Biochemist: The target is a blue light sensor protein from Sphingobacteriaceae: MYNLIYISTATNLFTEYELMDLLDASRANNLKHNVTGMLLYAEGTFIQVLEGDLEQVNKVLAKIANDRRHKNIIELASGPVEKRNFPDWSMGFASVNADILKEFEGYVNPVDKDFIKTNNTNAAVVMLKSFAENNKLN

The starting nanobody is: QVQLVESGGGLVQPGGSLRLSCAASGFTFSDYGMTWVRQAPGKGPEWIAVILPNGFKVFTDSTKGRFTISRDNAKNTLYLQMTSLKPEDTALYYCAKDEPFGSGLEYRGPGTQVTVSS

Here is the predicted structure of the unmutated complex.
């Protein structure tokens, strides 16, 4: 089992509609590759953990690297892990419509203090929590 | 041409605080992410935090919320505020342009020594 966390910059700010489209498309693609994780978005910045077999994570990352909707991809950490920390791939972004959006598969509300349910000290989990806490998502 | 110069290190007791500065020149500072990295004796480099041009930041687990990264784009200066310092924070601290991960950190300063000891 392998995980990777990266941060990137959106080429243009995303609307909520575009974020929901990204959620749906990413869940569908990542399920095909048995890749799980979590993607967070705030103010033109993406951060994502990917979990899965090394070969499949690299395939998903290659598609991500070619996606013209973001750029300046910076890998923050990568390495083996014992288990999946985010087994149901999800996406988080703040919304005034969060109560409605919770009805959609894969949406998480990063304003909730416990939206990341694992207490694992894995580097990717820690960095994802750091992003949420230090950039006013909670 | 790129220059990064760290300052603010020194000897401090456990529980103490220090504020590190990194003065940058030779590039458009406001366009780039900046990273604090530390290297303890006998260990490899460990990045601590990255701050993006828009002020977004990410920390590693090693500081456990005790450090704050910030930048002043008008003064071309990167900062690291350290609190509740512990002996394991003893290291050479340096700033780097861009990549927390770039193994050949092409643009980094010579560093400032932080020593936490009673």
């Amino acid at each position: 089992m392998y995980n990777l966390i990266y941060i990137s910059t959106a080429t243009n700010l995303f609307t909520e509609y575009e974020l929901m489209d990204l959620l749906d498309a990413s869940r569908a693609n990542n399920l095909k590759h048995n890749v799980t994780g979590m993607l967070l978005y705030a103010e033109g910045t993406f951060i994502q953990v990917l979990e899965g077999d090394l070969e499949q994570v690299n395939k998903v990352l290659a598609k991500i690297a070619n996606d013209r909707r973001h750029k300046n991809i910076i890998e923050l950490a990568s390495g083996p892990v014992e288990k999946r920390n985010f087994p149901d791939w999800s996406m988080g972004f703040a919304s005034v419509n969060a109560d409605i959006l919770k009805e959609f598969e894969g949406y998480v509300n990063p304003v909730d203090k416990d939206f990341i349910k694992t207490n694992n000290t894995n580097a990717a989990v820690v960095m994802l929590k750091s992003f949420a806490e230090n950039n006013k998502l909670n | 041409q790129v220059q990064l110069v760290e300052s603010g290190g020194g000897l401090v007791q456990p529980g103490g605080s220090l504020r590190l500065s990194c003065a940058a020149s030779g590039f458009t500072f406001s366009d780039y992410g900046m990273t604090w990295v530390r290297q303890a004796p006998g260990k490899g480099p460990e990045w601590i935090a990255v701050i993006l041009p828009n002020g977004f930041k990410v920390f590693t687990d090693s500081t456990k919320g005790r450090f704050t990264i910030s930048r002043d784009n008008a003064k071309n200066t990167l900062y690291l505020q350290m609190t509740s310092l512990k002996p394991e924070d003893t290291a050479l601290y340096y700033c780097a342009k861009d990549e927390p991960f770039g193994s050949g950190l092409e643009y980094r300063g010579p560093g400032t020594q932080v020593t936490v000891s009673s």

All structures and binding outcomes here are computed predictions rather than measurements.

What does the nanobody mutation G33Y do?

Structural biologist: Predicted binding is far stronger, so this becomes the baseline. Glycine at this CDR1 position has no consistent contact. Tyrosine lies against target I7, N72 and I74, hydrogen bonding to the T9 side chain and the T9 and N72 backbones. Its ring probably fills space that glycine leaves empty.

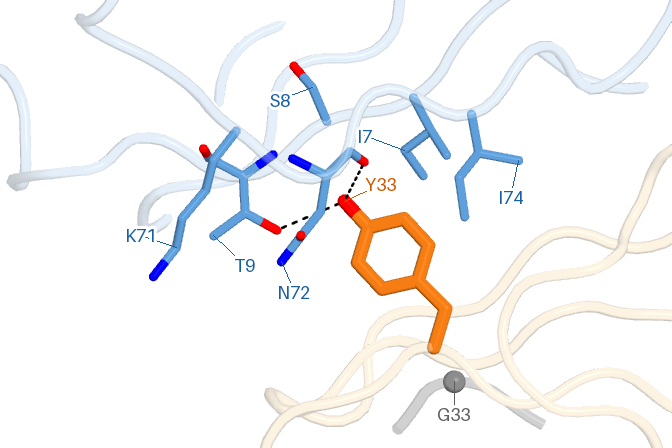
G33Y near target I7, T9, N72 and I74, with the old side chain gray, the new one orange and target residues blue. These views use one predicted model apiece and draw its polar contacts as dashes; the text follows the consensus of the predictions, so the two can differ.

Biochemist: What about F56Y in CDR2?

Structural biologist: It underperforms badly in silico. Phenylalanine nestles among target A42, E43, T45, F131 and N135, whereas the tyrosine variant cannot be placed reliably. The site may lack room or a bonding partner for the added hydroxyl.

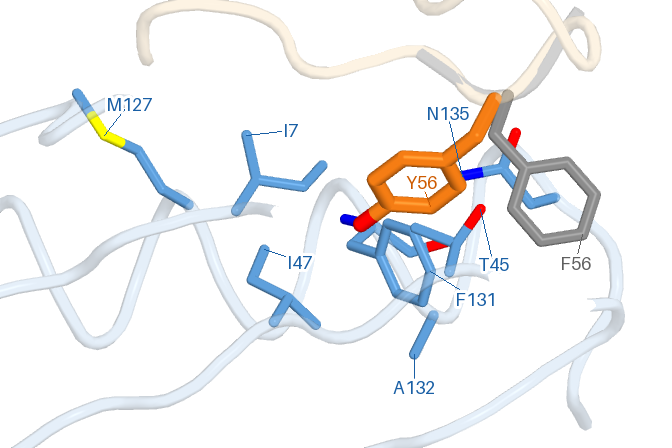
F56Y overlaid on the baseline pose, near target T45, F131 and N135.

Biochemist: And F56S?

Structural biologist: Predicted binding is much weaker, so F56 stays. No dependable complex emerges, but serine presumably cannot cover target F131 and its neighbours as the ring does.

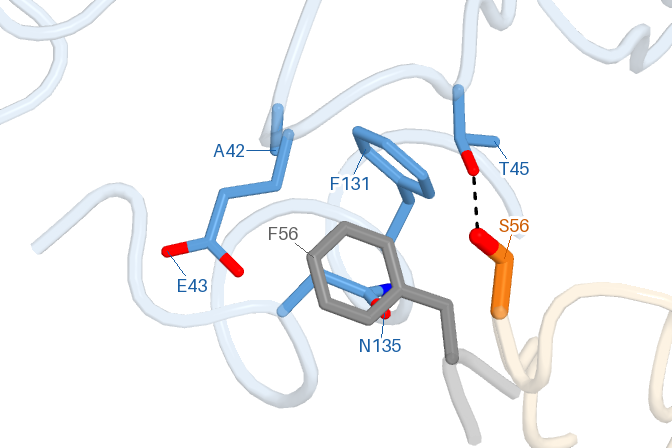
F56S beside target A42, E43, T45, F131 and N135.

Biochemist: How do Y33E, L52F and F56L fare together?

Structural biologist: They are predicted to be very damaging, and the binding geometry is uncertain. The nanobody loses rings at 33 and 56, while its L52, a CDR2 residue resting on target I7 and T45, becomes bulkier. Any of these could be responsible.

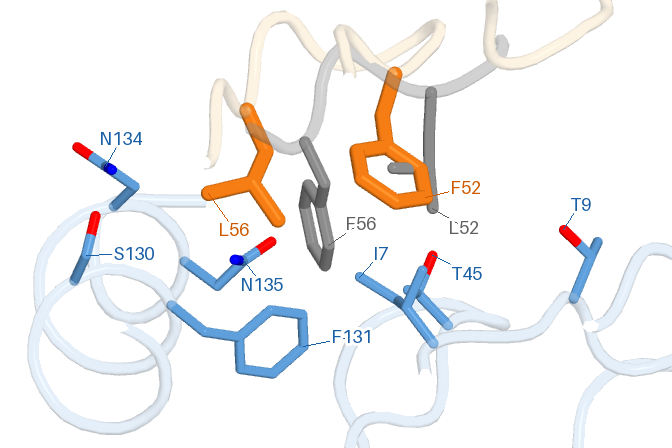
F56L and L52F near target I7, T45 and F131.

Biochemist: What does L52M do alone?

Structural biologist: It greatly underperforms the baseline in silico. Methionine still reaches target I7 but loses T45, and nanobody Y33 loses its hydrogen bond to the target's T9 side chain. Branched leucine may fit this corner better than a flexible, unbranched chain.

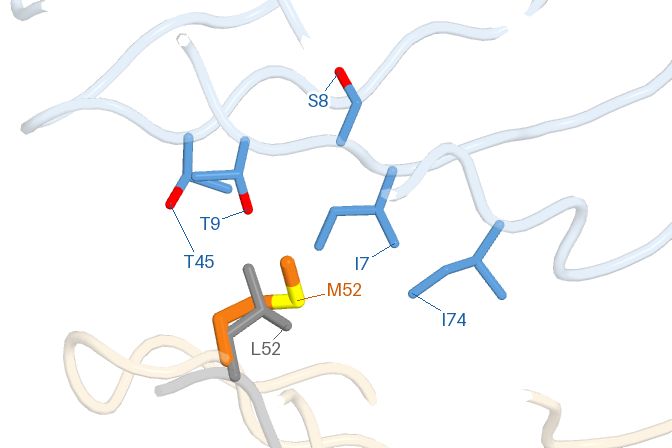
L52M beside target I7, T9 and T45.

Biochemist: And F59R in CDR2?

Structural biologist: Predicted binding is far weaker. F59 leans on target N134 and hydrogen bonds through its backbone to target S130. Arginine could in principle keep that bond, so losing the ring may matter, though there is no trustworthy pose to check.

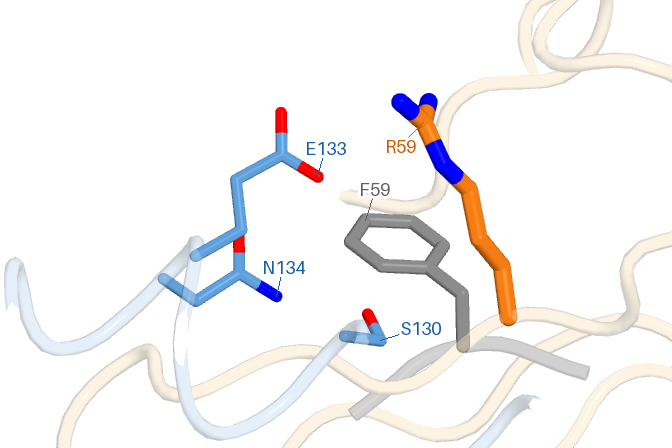
F59R near target S130, E133 and N134.

Biochemist: What happens next door with V58A?

Structural biologist: It is predicted to be highly damaging. Valine sits on a hydrophobic patch formed by target L76, M127 and F131. The variant's placement is unresolved, but alanine is probably too short to fill that space.

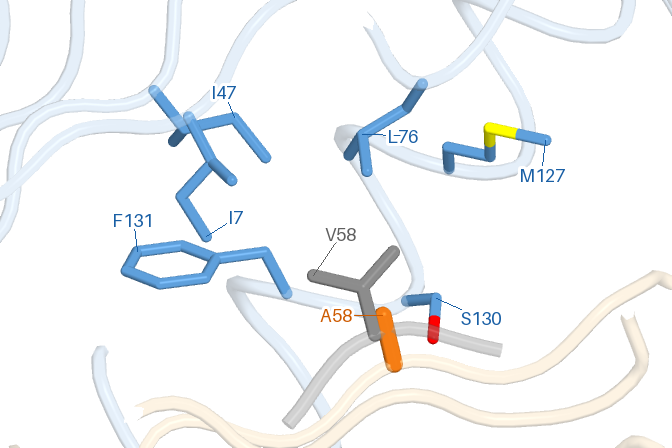
V58A overlaid on the baseline pose, near target L76, M127 and F131.

Biochemist: How about Y33F, K57Q and V58I in one step?

Structural biologist: That underperforms severely in silico, so the baseline still carries only G33Y. There, K57 in CDR2 touches target N134 and forms a backbone hydrogen bond to target N135. This step removes its charge, drops the hydroxyl at 33 and enlarges residue 58. It yields no reliable structure and cannot separate those effects.

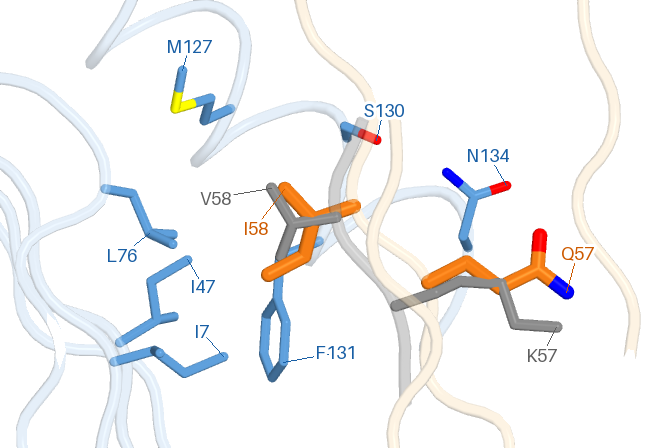
V58I and K57Q near target L76, M127, F131 and N134.

Biochemist: And Y33F by itself?

Structural biologist: It outperforms the baseline by a wide margin in silico and replaces it. Of tyrosine's contacts, phenylalanine keeps only target I74, with no hydrogen bonds, while nanobody F101 gains contact with target A77. Those contacts don't readily explain the gain. The result does suggest that the previous step's loss involves K57Q, V58I or both.

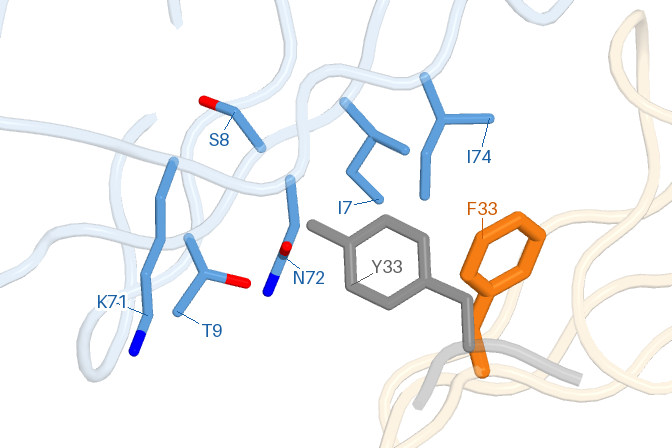
Y33F beside target I7, T9, N72 and I74.

Biochemist: What comes of K57R, F59R and F101R?

Structural biologist: Predicted binding is much weaker. R57 preserves lysine's contacts. R59 keeps the backbone bond to target S130 but trades N134 for a salt bridge with E133. In CDR3, F101 lies along target E75, L76 and A77, whereas R101 forms a salt bridge with E75 and a hydrogen bond to S78. The new charge pairs may not repay the lost aromatic packing.

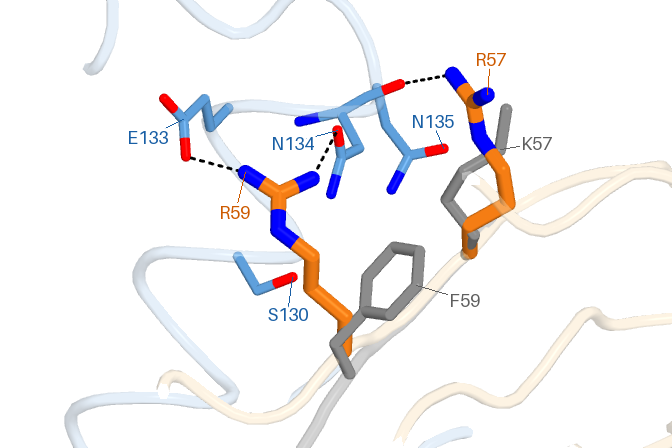
K57R and F59R near target S130, E133, N134 and N135.

Biochemist: What about N54K, K57N and P100I?

Structural biologist: Together they are predicted to be severely damaging, with no clear binding arrangement. In the baseline, N54 in CDR2 hydrogen bonds to target T45, and P100 in CDR3 meets target I74 and L76. Lysine may be too long for that bond, and replacing proline may loosen the loop, but neither mutation appears alone.

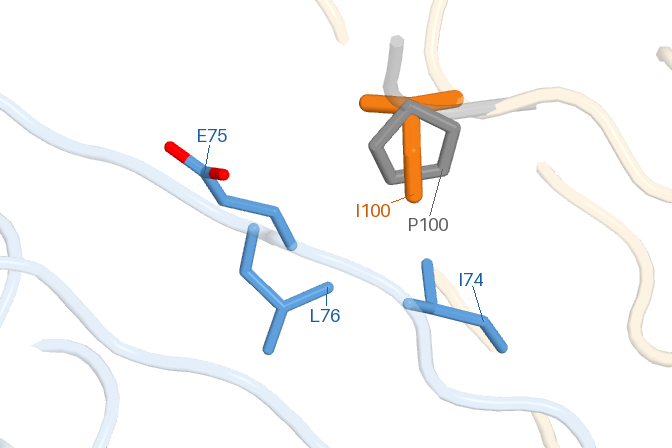
P100I overlaid on the baseline pose, near target I74, E75 and L76.

Biochemist: And G55N, V58S and F101Y?

Structural biologist: This variant underperforms heavily in silico, and its position on the target is uncertain. G55 in CDR2 only grazes target N135, and F101Y adds a hydroxyl to a contacting ring. A small polar serine facing target L76, M127 and F131 is a plausible cause, given V58A, though the others may contribute.

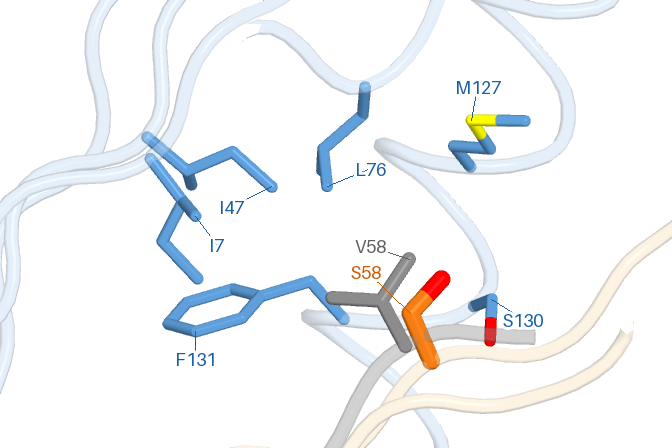
V58S overlaid on the baseline pose, near target L76, M127 and F131.

Biochemist: How do L52V, G55M and F59K compare?

Structural biologist: Predicted binding is far weaker, without a credible complex to inspect. Valine may fall short of target I7 and T45, methionine restricts the backbone more than glycine, and lysine removes the ring beside target N134. Their individual shares are unknown.

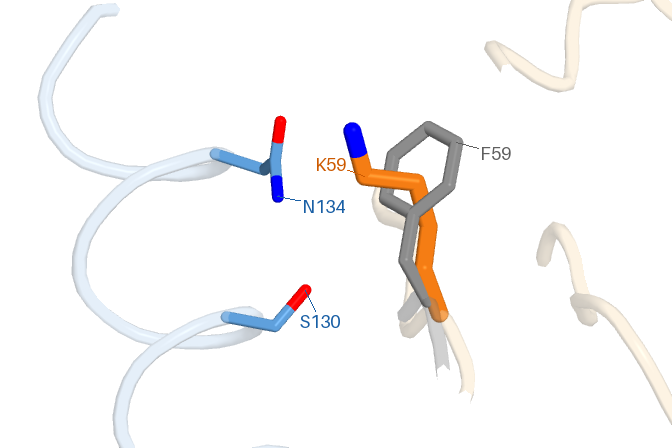
F59K near target S130 and N134.

Biochemist: What about F59R, F101G and E106K?

Structural biologist: They are predicted to be strongly damaging, so the F33 design remains the baseline. E106 in CDR3 has no lasting target contact, while both phenylalanines do. The variant's contacts cannot be assigned, but F59R is suspect because it also underperforms alone.

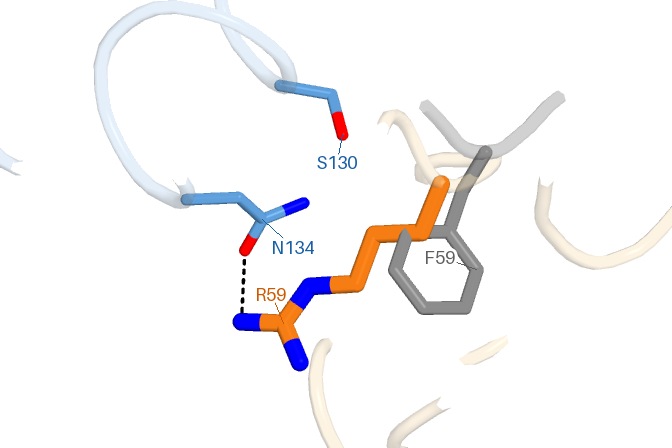
F59R beside target S130 and N134.

Biochemist: And F33Y, D98L and F101G?

Structural biologist: This combination outperforms the baseline in silico and is kept. Y33 regains its hydrogen bonds to target T9 and N72, and rests against N72 and I74. Residue 98 in CDR3 makes no consistent contact before or after. G101 gives up the ring's contacts and just brushes target I73. Meanwhile, nanobody N54 gains a hydrogen bond to the target's E43 backbone, and nanobody P100 now meets target N72.

Glycine might let CDR3 settle differently, but no single mutation can take the credit. Since phenylalanine beats tyrosine in the earlier comparison, the preferred ring at 33 may depend on its surroundings.

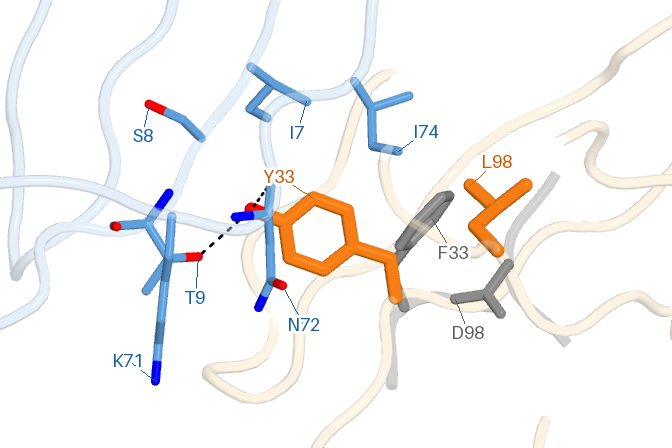
F33Y and D98L with target I7, T9, N72 and I74.

Biochemist: Which design ranks best overall?

Structural biologist: That one, with far stronger predicted binding than the start. It differs from the start by G33Y, D98L and F101G: QVQLVESGGGLVQPGGSLRLSCAASGFTFSDYYMTWVRQAPGKGPEWIAVILPNGFKVFTDSTKGRFTISRDNAKNTLYLQMTSLKPEDTALYYCAKLEPGGSGLEYRGPGTQVTVSS

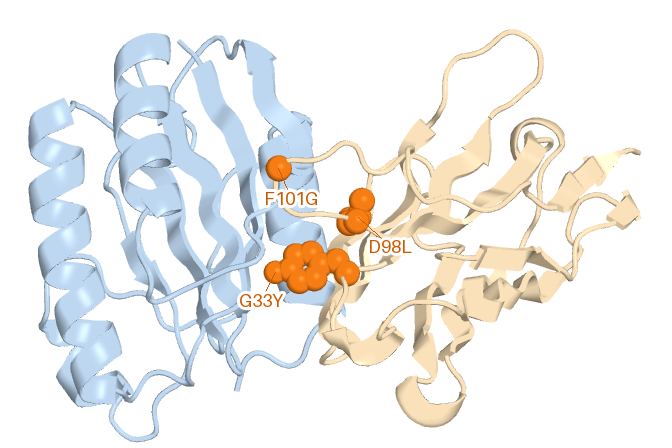
The final complex, with the target pale blue, the nanobody pale orange and side chains that differ from the start as orange spheres.

Biochemist: So what does this target want from a binder?

Structural biologist: The predictions favor an aromatic ring at nanobody position 33, against target I74. Both tyrosine and phenylalanine serve, so hydrogen bonds there appear optional.

CDR2 carries much of the remaining interface. The favored designs have leucine at 52 against target I7 and T45, asparagine at 54 bonding to target T45, and phenylalanine at 56 beside target F131. Valine at 58 covers target L76, M127 and F131, and phenylalanine at 59 meets target N134. The backbones of nanobody residues 57 and 59 bond to target N135 and S130, while framework W47 adds packing against target L76 and M127. The ring at nanobody position 101 is dispensable, at least alongside Y33 and L98.

The predictions disfavor methionine at 52, tyrosine or serine at 56, alanine at 58 and arginine at 59. Every variant here that alters CDR2 underperforms in silico, even one with new salt bridges, which argues for preserving that loop's close, largely hydrophobic fit.